# Designing a minibinder against a bacterial DUF4357 protein

Our target was a DUF4357 domain-containing protein from bacteria.

Target sequence: MCKTFGYFVFSKPKDTVMICDDMLYFKNIMCKRVENGFLVLKGNEVARKYYDYVSSSVKKVIENAKVDDNGILLEDMFFASASSAGSFITGNSVNGLISWKNKSGINLKELI

Starting minibinder: SEEEEKKEKLEEAKKIASEMADKIDKLIDLAEKNGSNKKKIEILAALRNLKYDLEKKFAKLKELKKAGEEAKEFYKAYEAVEGNIEELEILLKQ

Backbone model:
Amino acid sequence: MCKTFGYFVFSKPKDTVMICDDMLYFKNIMCKRVENGFLVLKGNEVARKYYDYVSSSVKKVIENAKVDDNGILLEDMFFASASSAGSFITGNSVNGLISWKNKSGINLKELI
Amino acid sequence: SEEEEKKEKLEEAKKIASEMADKIDKLIDLAEKNGSNKKKIEILAALRNLKYDLEKKFAKLKELKKAGEEAKEFYKAYEAVEGNIEELEILLKQ
């Protein structure tokens, strides 16, 4: 059983985050739902630009993300919220609860 | 002109959405760093005030809803803010 811990910081050495077998899809982009958030997987193409109205936090994460010359993410990235993960990959403000879906096309909102 | 006035109102709506997104991000950060029940109650109260402020500002901007394609970006930004508030409420209740 997977749980999201929205009120604690996960920073242990070796990263002991519990990975649930809950793959989520935003179009062709994959993340894994993990114990305390969402892990956007390396190998996905992610945004390199953003709309002016996205949050300052998302802007900073997009600017600092390790991507190759084609915008392919070079390391997994953790987000405490589905909306932050969605905004990171798109460069747009998103409602993560209805944007991320499982492989059957069911919105994340219905899975939590 | 009327067209320029509508465009300015749309940009104002996007700016409001950006400011709300920043406030939500700060509340998420506080919730993650402060696990006491008292702090969570304070954050939920701040969130309720933010929802009220958003509803007031959205009422002023509903007239832009009829502006066609330009209004789509406003509704995307507004929808995202509503969803982020809902997600934060879920996060704080866990």

Every structure and every change in binding described here came from computational prediction, not from laboratory measurement.

## 1. D22T and E86L

We begin with D22T and E86L, whose predicted outcome was a large loss of affinity. On the binder's first helix, Asp22 had hydrogen-bonded to the backbone and side chain of target Ser56. On its third, Glu86 had rested against target Leu97 and formed a salt bridge with target Lys109. With both carboxylates gone, the binder could not be placed reliably, and we cannot say which loss mattered more. The starting sequence remained our working design.

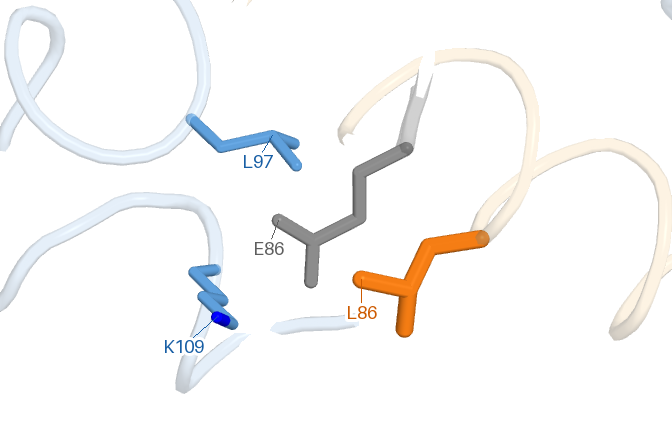
E86L is overlaid on the earlier pose, with the old side chain gray, the new one orange, and target Leu97 and Lys109 blue. Throughout, dashed lines are the polar contacts of just the one model drawn; a bond that most other predictions lack is treated as absent in the text.

## 2. E32S and A77V

The design carrying E32S and A77V was predicted to associate more readily than the working design. On helix 1, Glu32 had lain against target Ala80, whereas the shorter serine met target Asn36 and hydrogen-bonded to its backbone. On helix 3, Val77 kept alanine's contact with target Tyr53, perhaps offering the ring more nonpolar surface. Either could explain the gain, and both were carried forward.

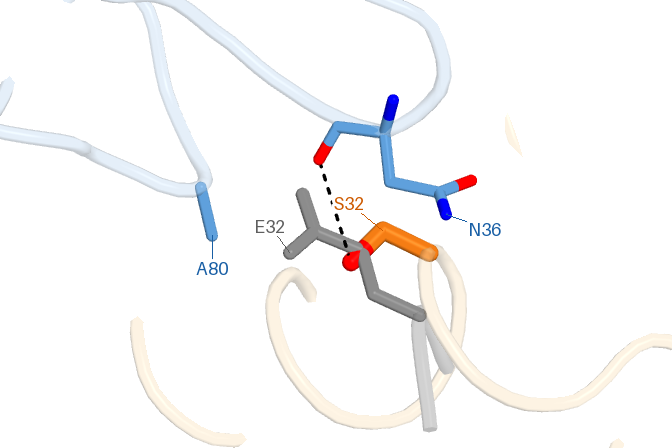
E32S is shown with target Asn36 and Ala80, the old binder overlaid on the new pose.

## 3. S18Q, E73I and A80I

Set against S18Q, E73I and A80I, the working design was expected to remain by far the better binder. Binder Ser18 and Glu73 had both hydrogen-bonded to target Tyr53, while binder Ala80 sat against target Ser93 and Val94. Isoleucine cannot replace glutamate's hydrogen bond, which may have mattered, but no trustworthy complex emerged to show us. The set was dropped.

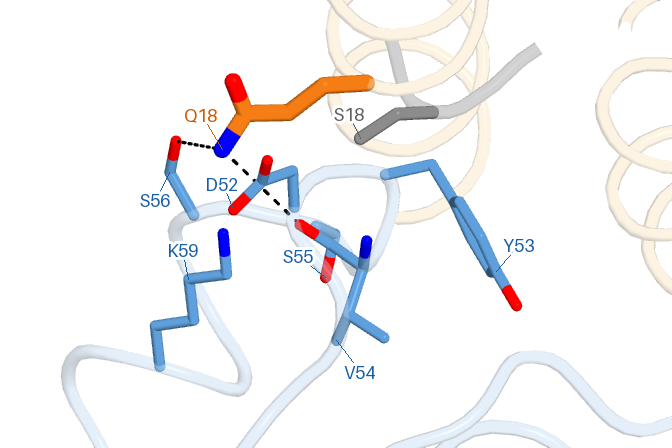
S18Q appears beside target Asp52 through Ser56 and Lys59.

## 4. K14N, S18Q and L91M

With K14N, S18Q and L91M in place, the binder was predicted to bind better. Its Asn14 touched target Tyr53, as lysine had. Gln18 also stayed against that tyrosine, but exchanged serine's hydrogen bond to the Tyr53 backbone for bonds to the backbone of target Asp52 and Val54. Binder Met91 only grazed target Ala80, where leucine had made no lasting contact.

Glutamine's longer reach along this loop is an attractive explanation, though it was not tested alone. All three substitutions entered the working design.

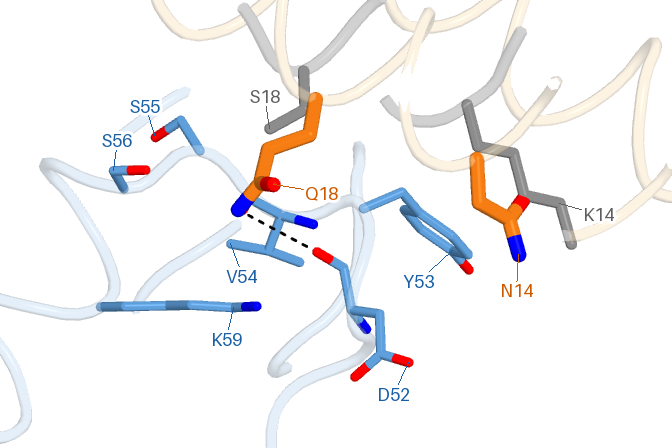
S18Q and K14N are shown with target Asp52 through Ser56 and Lys59.

## 5. N14V

In terms of predicted binding, N14V made the binder inferior to the working design. Valine still touched target Tyr53, so the local contact does not explain the decline. Farther away, binder Ala21 lost target Ser55 and binder Ile90 lost target Leu97, suggesting a subtly altered fit. Asn14 stayed.

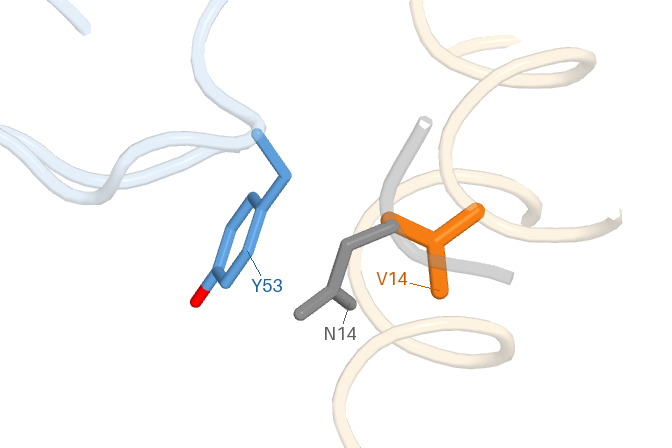
N14V is shown beside target Tyr53.

## 6. E19N, F58Y and V81R

The computed verdict on E19N, F58Y and V81R was greatly reduced binding. These positions, one on each binder helix, had made no consistent contact with the target. Arg81 now hydrogen-bonded to target Ser93 and the Tyr53 backbone, but the binder shifted. Its Gln18 and Ala21 came off target Tyr53 and Ser55, and its Asp22 lost the target Ser56 backbone. The new bonds apparently could not make up for that, and nothing was kept.

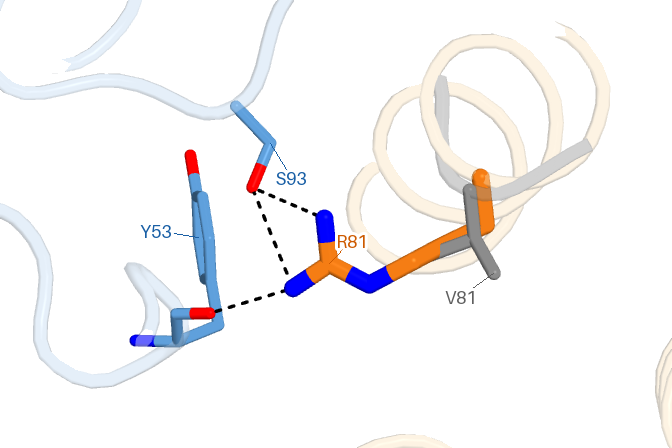
V81R is shown with target Tyr53 and Ser93.

## 7. E19N

For E19N alone, the predicted outcome was a large loss of affinity. Neither side chain engaged the target steadily, yet the binder moved, and its Asp22 and Asp25 lost hydrogen bonds to target Ser56 and Ser57. Asparagine favors helices less than glutamate does and lacks its charge, so an indirect effect on helix 1 is possible. Glu19 was retained.

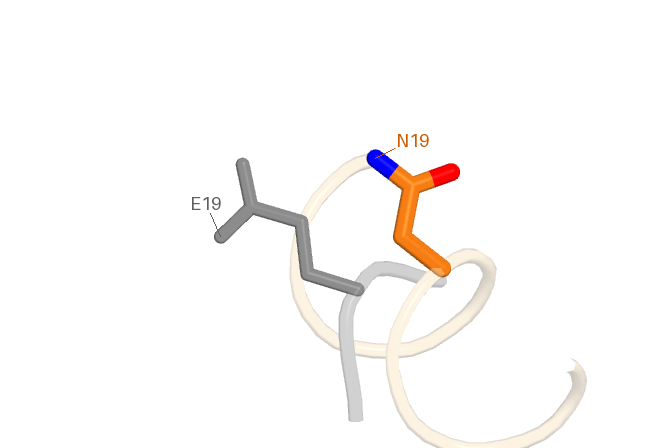
E19N is shown with the old binder overlaid on the new pose and no target residue close enough to draw.

## 8. G35P and L44A

The G35P and L44A design was modelled as associating about as readily as the working design. Binder position 35 lay in a loop and position 44 on helix 2, neither in regular contact with the target before or after. That probably explains the tolerance. The working design stayed as it was.

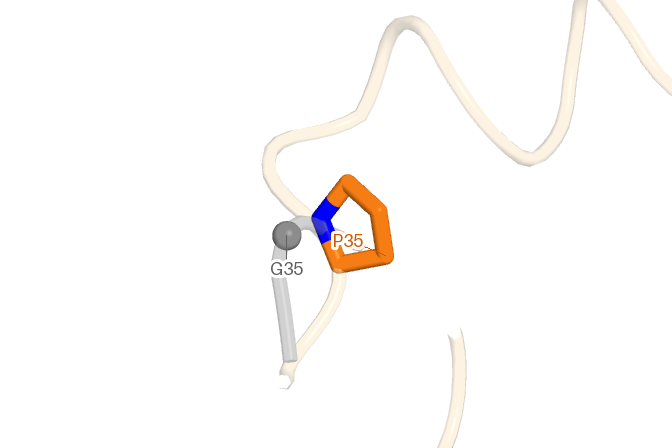
G35P is shown with no target residue near enough to include.

## 9. V81R

Faced with V81R alone, the working design was predicted to remain much the better binder. Where valine had made no lasting contact, arginine again reached target Ser93 and the Tyr53 backbone. Again the binder shifted, shedding the same helix 1 contacts as in design 6. Arginine alone was therefore enough to disturb this version of the interface, and it was set aside.

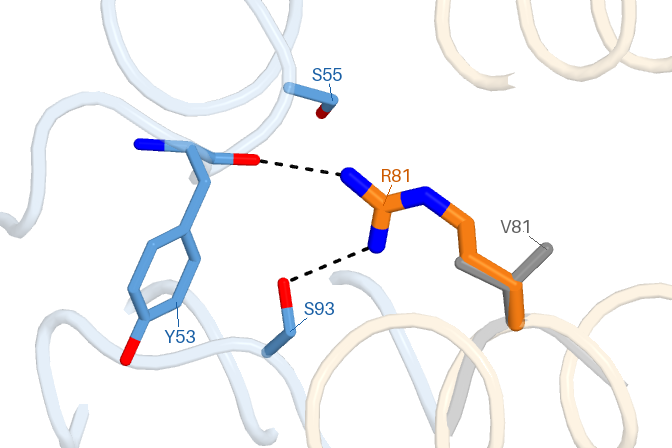
V81R appears with target Tyr53, Ser55 and Ser93.

## 10. D22Y

With D22Y in place, the binder was expected to bind far worse. Its Asp22 had held the backbone and hydroxyl of target Ser56, at the start of a helix, where exposed backbone NH groups typically welcome a carboxylate. The bulky, neutral tyrosine found no stable partner. The binder moved, and its Ile28 came away from target Ala80 and Ser81. Asp22 stayed.

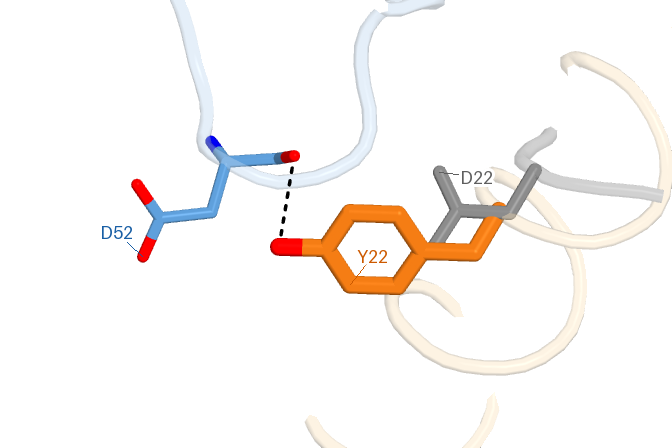
D22Y is shown near target Asp52, with the old binder overlaid on the new pose.

## 11. I28A, G35P and A80I

For predicted binding, I28A, G35P and A80I made the binder superior to the working design. Binder Ala28 only brushed target Ala80 and Ser81, which isoleucine had pressed against, while binder Ser32 gained contact with that alanine. On helix 3, Ile80 kept alanine's partners, target Ser93 and Val94, although binder Val77 lost target Tyr53.

The larger side chain may have covered target Val94 better, or trimming binder position 28 may have eased the fit. All three were carried forward. Notice that S18Q and A80I had now both appeared in improved designs, which casts suspicion on E73I in design 3.

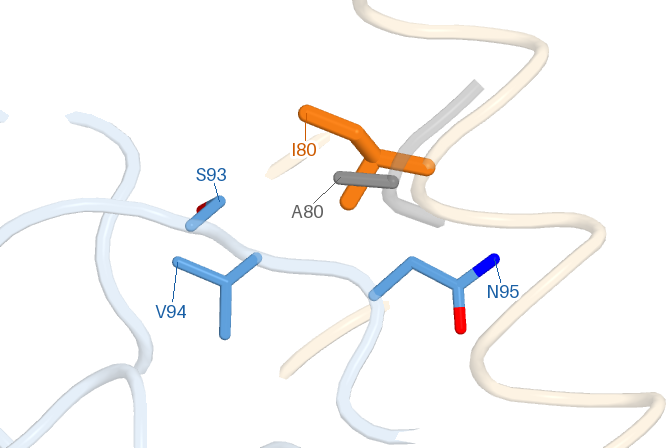
A80I is shown with target Ser93, Val94 and Asn95.

## 12. Q18F, D22E and N84S

The modelled verdict on Q18F, D22E and N84S was sharply reduced binding. Binder Phe18 spread across target Tyr53, Val54 and Ser55 but gave up glutamine's hydrogen bond, by then made to target Ser56. Binder Glu22 preserved aspartate's bonds on a longer arm. On helix 3, Asn84 had hydrogen-bonded to target Ser83 and the Val94 backbone, which serine scarcely reached. Lost polar contacts or altered spacing could be responsible, and none of the three was kept.

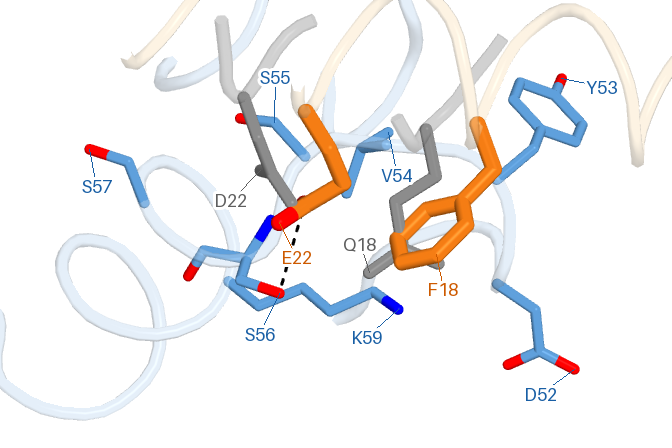
Q18F and D22E appear alongside target Asp52 through Ser57 and Lys59.

## 13. E87D, L88M and I90T

For E87D, L88M and I90T, all on helix 3, the prediction was a large loss of affinity. Glu87 had nestled at the start of another target helix, bonding to the backbone of Ala82 and Ser83 and to the Ser83 hydroxyl. The shorter aspartate kept target Ser83 and Leu97 but lost Ser81 and Ala82.

Binder Met88, like leucine, hardly met target Ser81, and binder Thr90 offered target Ile112 a smaller, more polar partner. Reduced reach and poorer hydrophobic packing are both plausible causes. The set was discarded.

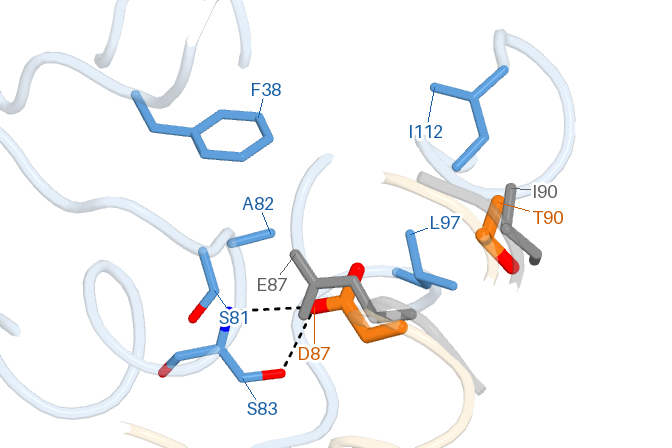
E87D and I90T are shown with target Phe38, Ser81 through Ser83, Leu97 and Ile112.

## 14. V81R

With V81R introduced at this stage, the working design was predicted to be outperformed. Arginine made the familiar hydrogen bonds to target Ser93 and the Tyr53 backbone, which valine could not offer, and this time the binder held its place. Its Val77 regained target Tyr53, its Gln18 bonded to target Lys59, and its Asn14 moved from target Tyr53 to Asp52.

Why the reversal? Only I28A, G35P and A80I distinguished this from design 9, so presumably one or more of them let arginine fit without dislodging helix 1. Arg81 joined the working design.

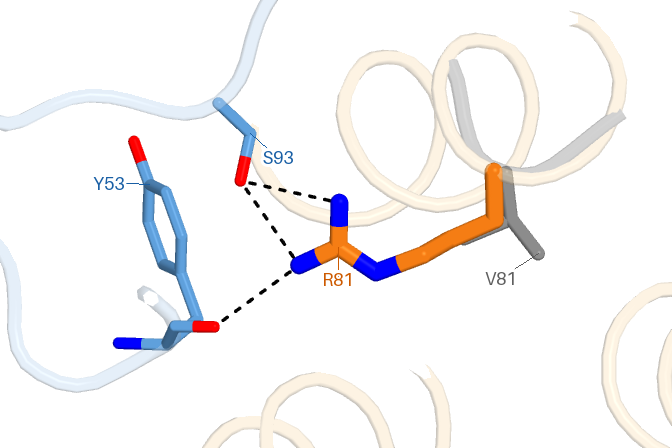
V81R is shown beside target Tyr53 and Ser93.

## 15. Q18V and N84H

The Q18V and N84H design was predicted to associate about as readily as the working design. Binder Val18 stayed against target Tyr53 but lost the hydrogen bonds to target Ser56 and Lys59. Binder His84 traded asparagine's bonds to target Ser83 and Val94 for a bond to target Ser81, while leaning on Ser83. The original bonds thus seemed replaceable here, though neither substitution was adopted.

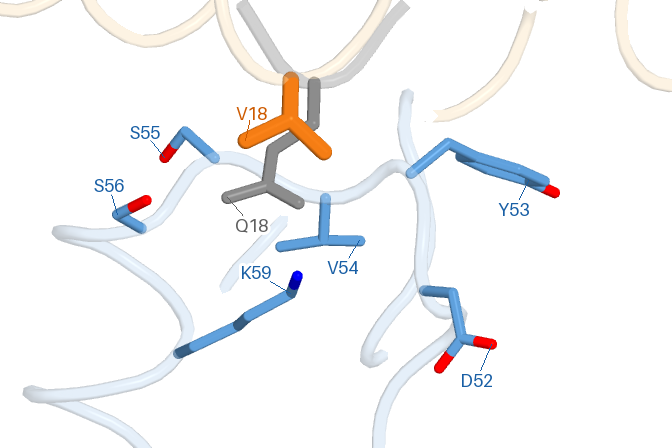
Q18V appears with target Asp52 through Ser56 and Lys59.

## 16. A21L and I80K

In computed binding, A21L and I80K made the binder far inferior to the working design. Binder Ala21 had fitted against target Ser55, and binder Ile80 against target Ser93 and Val94. Leucine may have crowded the first site, or lysine's charge may have suited the second poorly, but there was no dependable bound structure to inspect. Both were rejected.

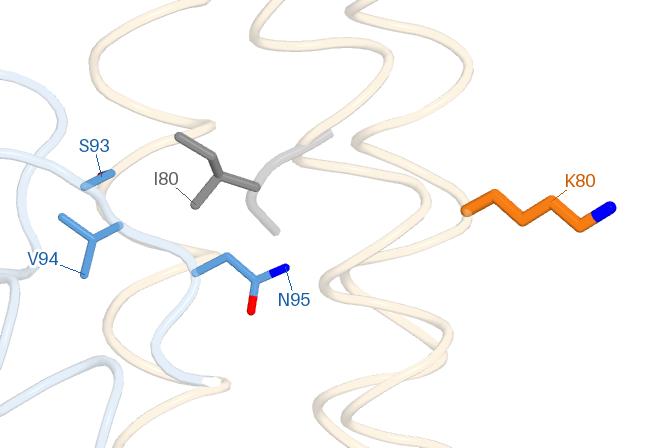
I80K is overlaid on the earlier pose beside target Ser93, Val94 and Asn95.

## What this target wants from a binder

The best overall was design 14, predicted to bind far better than the start. It carried K14N, S18Q, I28A, E32S, G35P, A77V, A80I, V81R and L91M.

Final sequence: SEEEEKKEKLEEANKIAQEMADKIDKLADLASKNPSNKKKIEILAALRNLKYDLEKKFAKLKELKKAGEEAKEFYKVYEIREGNIEELEIMLKQ

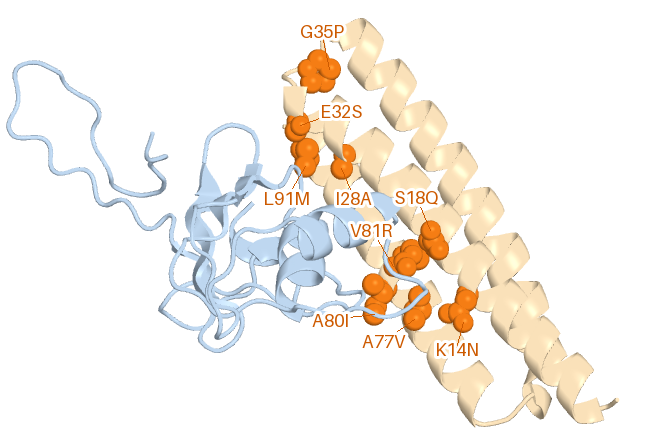
The final complex shows the target in pale blue and the binder in pale orange, with side chains that differ from the start as orange spheres.

So what should we take away? The predictions favored carboxylates of suitable length at the starts of target helices: binder Asp22 at target Ser56, and binder Glu87 at target Ala82 and Ser83. In support, binder Asp25 bonded to target Ser55 and Ser57, and binder Glu86 paired with target Lys109.

The favored designs surrounded these with nonpolar packing, placing binder Ala21 on target Ser55, Val77 on target Tyr53, Ile80 on target Val94, and Ile90 on target Leu97 and Ile112. Binder Gln18 and Asn84 added hydrogen bonds, although valine and histidine together served about as well, and position 14 preferred asparagine to valine. Binder Arg81 usefully bridged target Tyr53 and Ser93, but only once the substitutions of design 11 were present.

The predictions argued directly against tyrosine at binder position 22 and asparagine at 19. More tentatively, since these came in combinations, they argued against shortening Glu87, making Glu73 or Glu86 nonpolar, enlarging Ala21, or putting charged or polar side chains at 80 and 90. Above all, they favored adding contacts only when the existing hydrogen bonds at those target helices stayed in place.